A phenylalanine on a β-strand, next to a glutamate, marked an otherwise largely polar site on the target, a bacterial pyridine nucleotide-disulphide oxidoreductase dimerisation domain-containing protein. The binder was a nanobody of 118 residues.

Target sequence: MKNIFKKKTKDVTITPVFVYTAATEGNSAVNNAFSLSKQSMDYASLPWVVFTDPQIAGAGIDEIEAEKKGIPFEVSKLDLVHVPRALAAQDTRGFIKLIRNTETDKLIGARVVAPEGGELIQQLSMAIKFGITVKDLAESFYPYLTLGESVKLAAITFGKDVSKLSCCAS

Starting nanobody: QWQLVESGGGLVQAGGSLRLSCTASGFTISDYSVGWYRQTAGNEREWVAFISRQDNTNYADSVKGRFTISRDNAKNTVYLQMNSLKPEDTAVYYCATLRGYYGRERSWGQGTPVTVSS

Modelled complex:
Amino acid sequence: MKNIFKKKTKDVTITPVFVYTAATEGNSAVNNAFSLSKQSMDYASLPWVVFTDPQIAGAGIDEIEAEKKGIPFEVSKLDLVHVPRALAAQDTRGFIKLIRNTETDKLIGARVVAPEGGELIQQLSMAIKFGITVKDLAESFYPYLTLGESVKLAAITFGKDVSKLSCCAS
Amino acid sequence: QWQLVESGGGLVQAGGSLRLSCTASGFTISDYSVGWYRQTAGNEREWVAFISRQDNTNYADSVKGRFTISRDNAKNTVYLQMNSLKPEDTAVYYCATLRGYYGRERSWGQGTPVTVSS
Repeated sequence: MKNIFKKKTKDVTITPVFVYTAATEGNSAVNNAFSLSKQSMDYASLPWVVFTDPQIAGAGIDEIEAEKKGIPFEVSKLDLVHVPRALAAQDTRGFIKLIRNTETDKLIGARVVAPEGGELIQQLSMAIKFGITVKDLAESFYPYLTLGESVKLAAITFGKDVSKLSCCAS
Repeated sequence: QWQLVESGGGLVQAGGSLRLSCTASGFTISDYSVGWYRQTAGNEREWVAFISRQDNTNYADSVKGRFTISRDNAKNTVYLQMNSLKPEDTAVYYCATLRGYYGRERSWGQGTPVTVSS
């Protein structure tokens, strides 16, 4: 599958458009999206989505940019095989990845590959914008058996081996 | 009991080197991300270096290029190699794991003092 790249240079916001290729190359095209330029506005939380199946979505910075900025960070990556809704829907393709600042506990970035990933990224974009901590995410309420529970599950697995999850938050 | 013990601190001349050790007992340190921190009197602890469970490392700008964090899982120990030391590096150095509920709590050691004389 192929998306068309459209770019506006200078001081305008660029909405990222991803190009998917063969299965072995599709995820590498995702990482080529441009970061947004900004004018005093806080674009650090700007959400984006690529409408593939499953969808690919993001907000905030990734671990490469966090390392470049000298930010103490940690990543939680939870494969959807660990998410009860994905199991119930029999569609476990993808993952949710959260990036936190380990000194402030704030969520600073997220990447999602999931069915309806663009819907999932919006709450994460808001969390980044308002300085929501991983503790806040872990202690929030989520509707039972939704992909939104993946946010809680990813938040509670910071500092844990995800292979030791029992399919439920504990 | 879960414990972290820092060691290797001491008095050193500017330009010198020290290696700090953070040894865990009662748990496997490789299951956790580990940070090194430092504190001077009257100030909050300052983050210095971090090693993730996947051995990704990062550093505060003030120590980049001079300090190296590493892990020896056979000895259940994390090291901070400190080279080209400056008087402003003088502090009590602490290691901490990220543990507890949701991996957000820090389990601290007792600290090891480092003094860098000019």

All structures and effects described here came from computational prediction, and real binding may differ. Numbering is sequential along each chain and follows no antibody scheme.

At the start, the binder's CDR2 lay against that phenylalanine, target F73, while S33 in CDR1 hydrogen-bonded to target E74. Framework residues Y37 and W47 met target E103, and CDR3 reached target R100, T102, E103, D105 and nearby helices. Each trial was made from, and compared with, the best design so far, called the current lead.

## Trial 1: position 58

Changing N to S at position 58, in CDR2, was predicted to strengthen binding, and the variant became the current lead. The asparagine had hydrogen-bonded to the backbone of target I71 and rested against target F73. Serine kept the bond but lost the ring contact, while binder S33 gained packing against target E74. The smaller side chain may have let the surfaces settle together better.

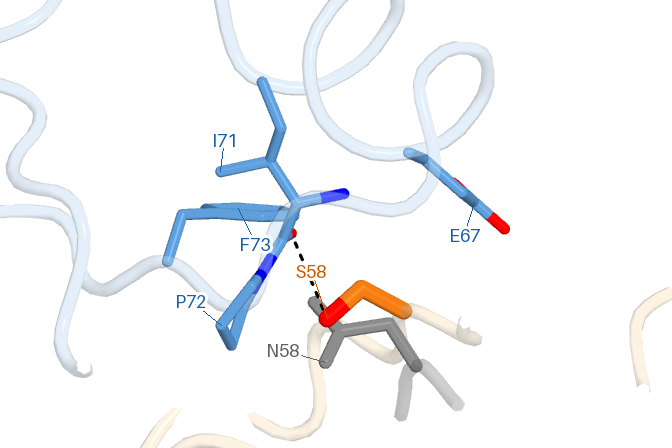
N to S at position 58, with the old side chain in gray, the new one in orange, and target E67, I71, P72 and F73 in blue. Here and below, any dashes link polar atoms that lie close in one sampled model; only those that persist from model to model count as bonds in the text.

## Trial 2: position 58

With S to W at position 58, predicted affinity was far lower, so serine stayed. It had bonded to the backbone of target I71, whereas the variant could not be placed reliably on the target. An indole was probably too bulky so near the target's main chain.

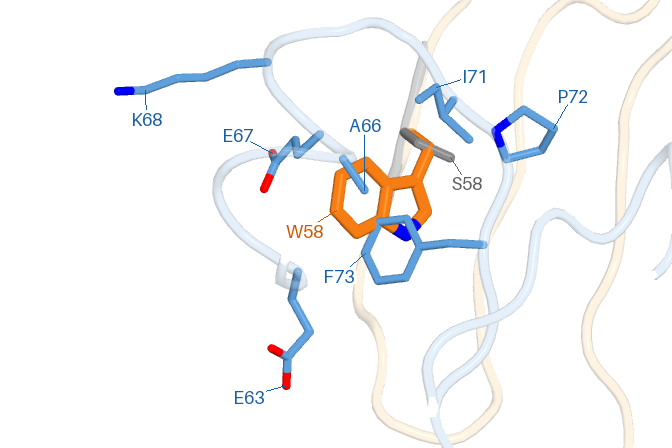
S to W at position 58, near target E67, I71, P72 and F73.

## Trial 3: position 50

The substitution F to R at position 50, in CDR2, gave a much poorer predicted binder and was dropped. The phenylalanine had lain against target P72, E74 and T102, and no dependable complex emerged with arginine. Although E74 offered an opposite charge, this spot appeared to suit a flat, nonpolar ring better.

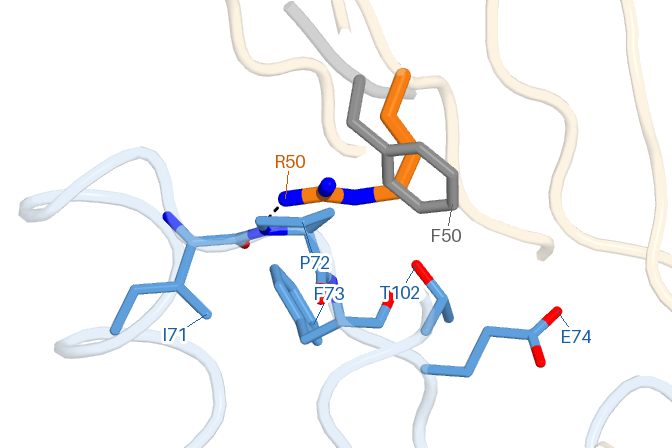
F to R at position 50, with target P72, F73, E74 and T102.

## Trial 4: positions 104 and 106

Two CDR3 substitutions, R to L at position 104 and R to Y at position 106, were together predicted to weaken binding greatly, and neither was kept. Binder R104 had leaned on target D105 and K135, while R106 made a salt bridge to target E103 and a hydrogen bond to the backbone of target T102. The variant's placement was uncertain. Removing two positive charges beside acidic residues was a plausible cause, though the effects could not be separated.

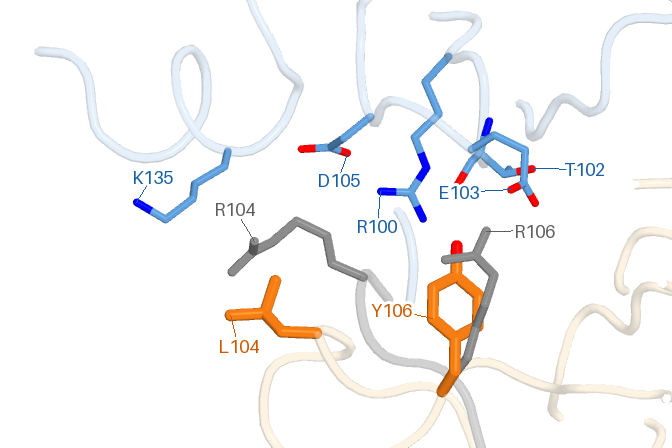
R to L at position 104 and R to Y at position 106, with target T102, E103, D105 and K135.

## Trial 5: positions 50 and 101

A variant with F to P at position 50 and Y to R at position 101 was predicted to bind far more weakly and was set aside. Binder F50 had covered target P72, E74 and T102, whereas Y101 in CDR3 had no consistent partner. No clear binding mode remained. Proline may have removed packing and distorted the backbone, but the arginine could also have contributed.

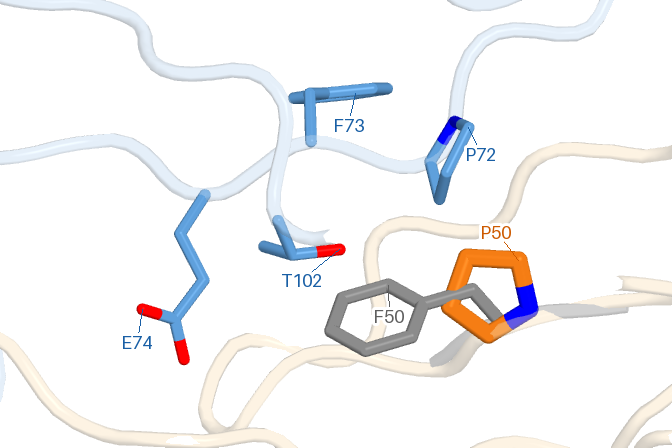
F to P at position 50, with target P72, F73, E74 and T102.

## Trial 6: position 102

Predicted affinity was much lower after Y to K at position 102, in CDR3, and the current lead stood. The tyrosine had nestled against target K135, A138 and I156, its backbone bonded to target R100. The lysine variant found no convincing fit, perhaps because it put a positive charge near K135 and took the ring away from a partly nonpolar patch.

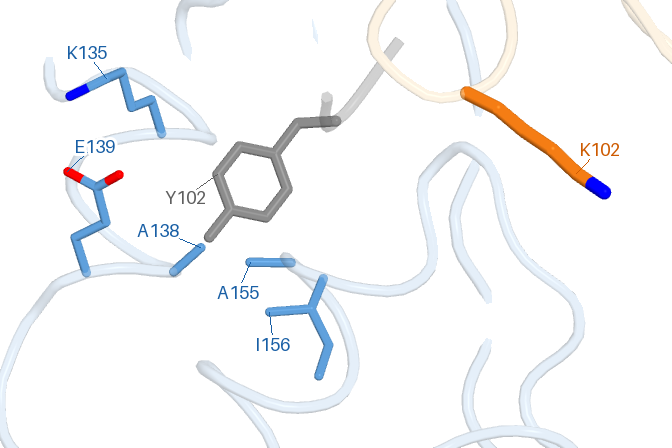
Y to K at position 102, with target K135, A138, E139 and I156.

## Trial 7: positions 102 and 103

Pairing Y to V at position 102 with G to N at position 103 made a far poorer predicted binder, which was discarded. Both original residues had bonded through their backbones to target R100, and the new contacts could not be established. Valine may have been too short to reach target A138 and I156, or the loop may have needed glycine's flexibility.

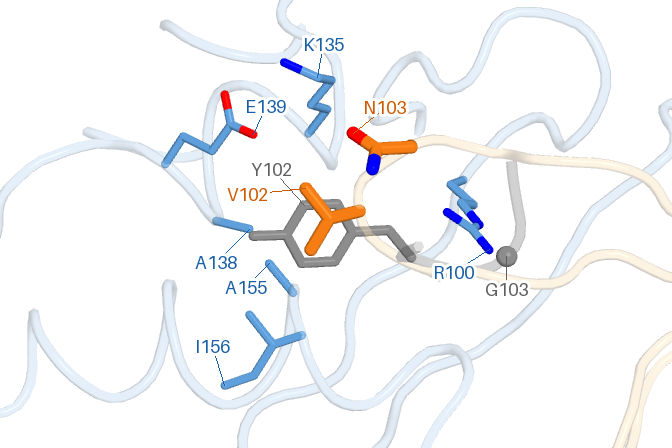
Y to V at position 102 and G to N at position 103, with target R100, K135, A138 and I156.

## Trial 8: positions 53 and 54

In CDR2, R to T at position 53 and Q to V at position 54 were jointly predicted to weaken binding sharply, and were not retained. Binder R53 had only grazed target E74 and the stretch from T157 to K160, and Q54 had brushed target V75. The variant had no reliable orientation, a loss that such light contacts did not explain.

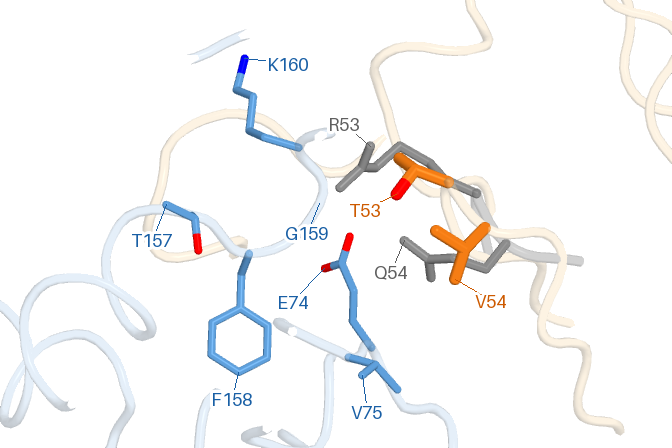
R to T at position 53 and Q to V at position 54, with target E74, V75 and T157 to K160.

## Trial 9: position 52

With S to K at position 52, in CDR2, the nanobody was predicted to bind much more weakly, so serine remained. It had sat just within reach of target F73 and E74, and the lysine variant could not be positioned with confidence. There may have been too little room for a long side chain, even one complementary in charge to E74.

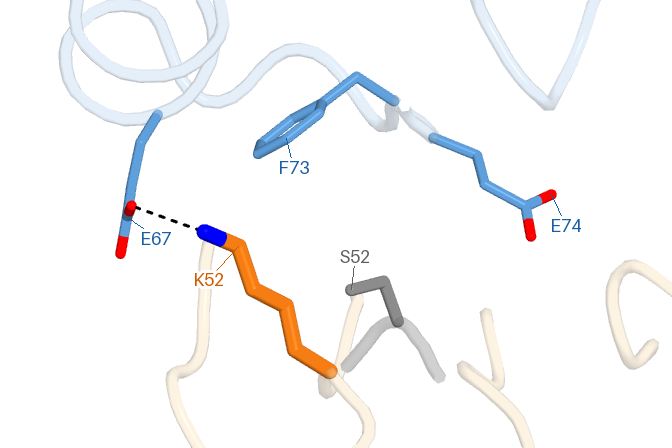
S to K at position 52, with target E67, F73 and E74.

## Trial 10: position 104

Changing R to G at position 104 left predicted affinity far lower, and the current lead was unchanged. Arginine had lain along target D105 and K135, while glycine yielded no trustworthy complex. Lost side-chain packing, a looser CDR3, or both could have been responsible.

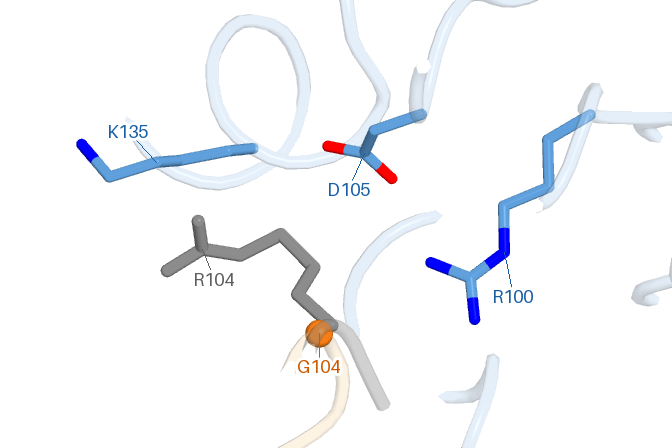
R to G at position 104, with target R100, D105 and K135.

## Trial 11: position 104

After R to Y at position 104, predicted affinity was about the same, and arginine was retained. Tyrosine kept the contact with target K135 but lost that with D105, while binder R53 gained a hydrogen bond to the backbone of target K160. Set beside the glycine result, this suggested that a sizeable side chain mattered more here than a positive charge.

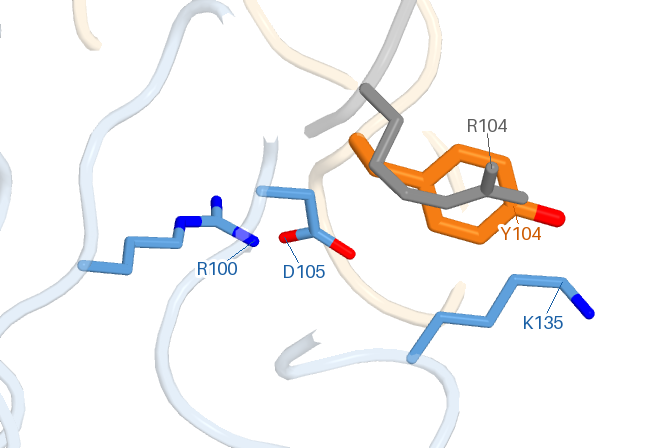
R to Y at position 104, with target R100, D105 and K135.

## Trial 12: positions 56 and 57

Combining N to W at position 56 with T to K at position 57, both in CDR2, gave a better predicted binder that became the current lead. Binder N56 had touched only target F73, whereas tryptophan spread across target E63, E67 and F73. Threonine had skimmed target E67 and F73, and lysine skimmed only E67. The broad indole and a positive charge near glutamates could each have helped, but neither was tested alone.

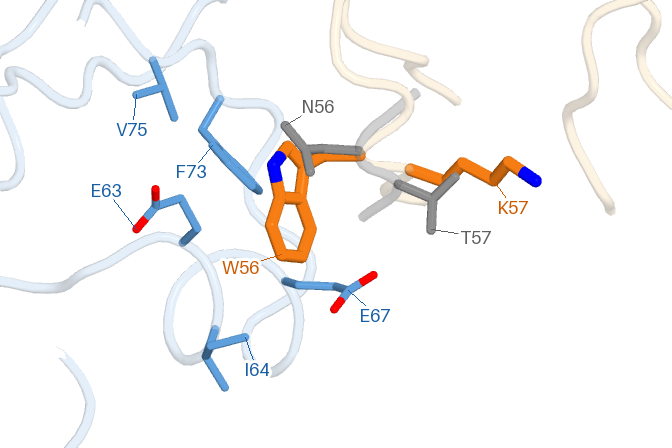
N to W at position 56 and T to K at position 57, with target E63, E67 and F73.

## Trial 13: positions 33 and 104

Together, S to N at position 33 and R to Y at position 104 were predicted to weaken binding severely, and both were dropped. Binder S33 had fitted against target E74 and hydrogen-bonded to it. In this lead, R104 touched target K135 and formed a salt bridge with target D105. The variant's contacts were unresolved. Tyrosine's earlier neutrality pointed toward the longer asparagine as the cause, although that comparison came from a different lead.

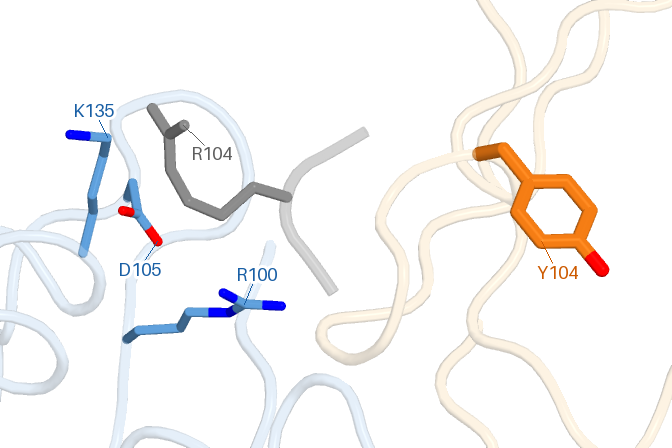
R to Y at position 104, shown beside target R100, D105 and K135.

## Trial 14: position 58

With S to T at position 58, the nanobody was predicted to bind more tightly and became the current lead. Serine had touched target G70 and bonded to the backbone of target I71. Threonine lost that bond but fitted against target E67, G70, I71 and F73. Its extra methyl group seemed to add packing while staying compact enough for a spot that had not tolerated tryptophan.

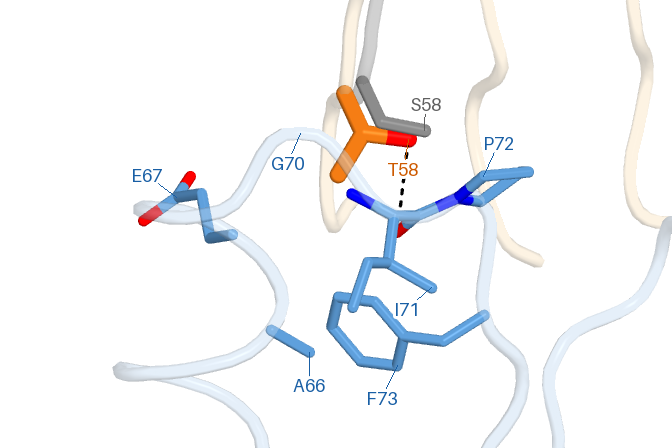
S to T at position 58, with target E67, G70, I71 and F73.

## Trial 15: position 52

The substitution S to W at position 52 produced a far poorer predicted binder and was not kept. Serine had made only glancing contact with target F73, and no credible arrangement was found for tryptophan. Two chemically different large residues had now fared badly here, which suggested limited space.

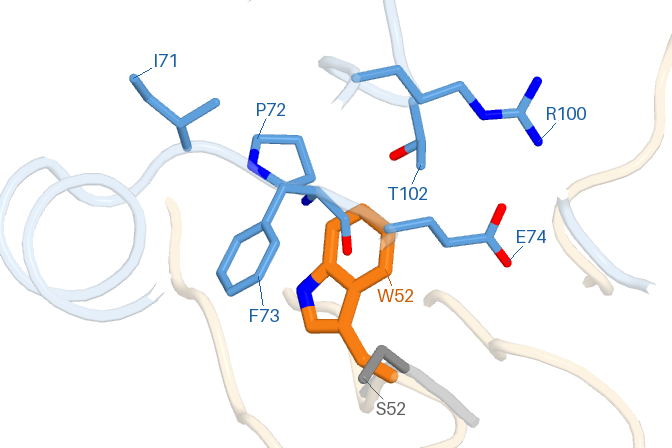
S to W at position 52, with target P72, F73, E74 and T102.

## Trial 16: position 31

Predicted affinity was essentially unchanged by D to N at position 31, in CDR1, so aspartate stayed. Neither residue made a lasting contact with the target, which probably explained why removing the charge mattered little.

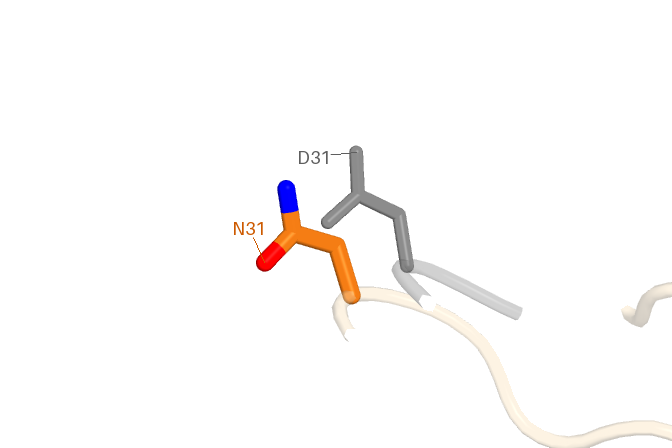
D to N at position 31, with no target residue close enough to be drawn.

## Trial 17: positions 50 and 57

A variant carrying F to V at position 50 and K to N at position 57 was predicted to bind much more weakly and was set aside. Binder F50 had pressed on target P72 and T102, while K57 only just reached target E67. The new interface could not be defined. Loss of the ring was the likelier cause, given the other results at position 50, but this trial did not isolate it.

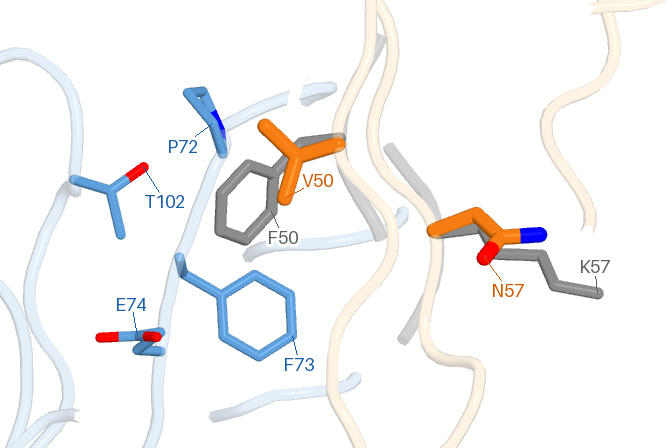
F to V at position 50 and K to N at position 57, with target P72, F73, E74 and T102.

## The resulting design

The best design overall came from trial 14. Relative to the start, it carried N to W at position 56, T to K at position 57 and N to T at position 58, the last by way of serine. It was a far better predicted binder than the starting nanobody, with moderate confidence in its modelled interface.

Final sequence: QWQLVESGGGLVQAGGSLRLSCTASGFTISDYSVGWYRQTAGNEREWVAFISRQDWKTYADSVKGRFTISRDNAKNTVYLQMNSLKPEDTAVYYCATLRGYYGRERSWGQGTPVTVSS

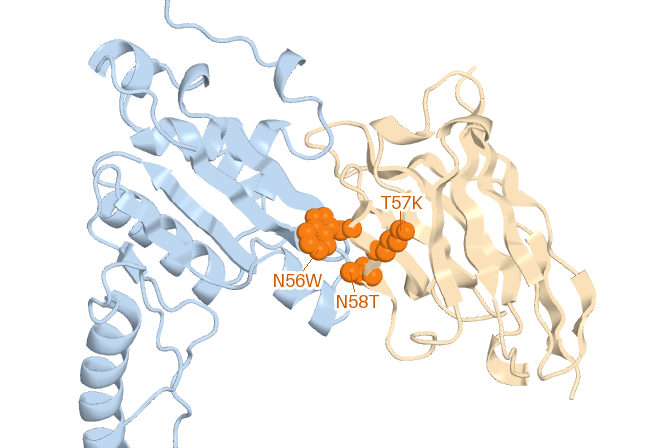
The whole final complex, with the target in pale blue, the binder in pale orange and the side chains that differ from the start as orange spheres.

Around target F73, the predictions favored a broad aromatic residue at binder position 56, reaching target E63 and E67 and tested only alongside lysine at 57. They also favored a compact threonine at 58, against target G70 and I71.

The rest of the modelled interface rested on binder rings: W47 and F50 over target P72, Y37 at target E103, and Y102 against target A138 and I156. Polar links came from binder S33 to target E74, the backbones of binder Y102 and G103 to target R100, and binder R106 to target E103. Binder position 104 accepted arginine or, as a single substitution, tyrosine.

The predictions disfavored large side chains at binder positions 52 and 58, glycine at 104, and every tested replacement of the rings at 50 and 102. A nearby target glutamate was not enough to make a new positive charge useful at binder positions 50 or 52, where size and shape appeared to come first.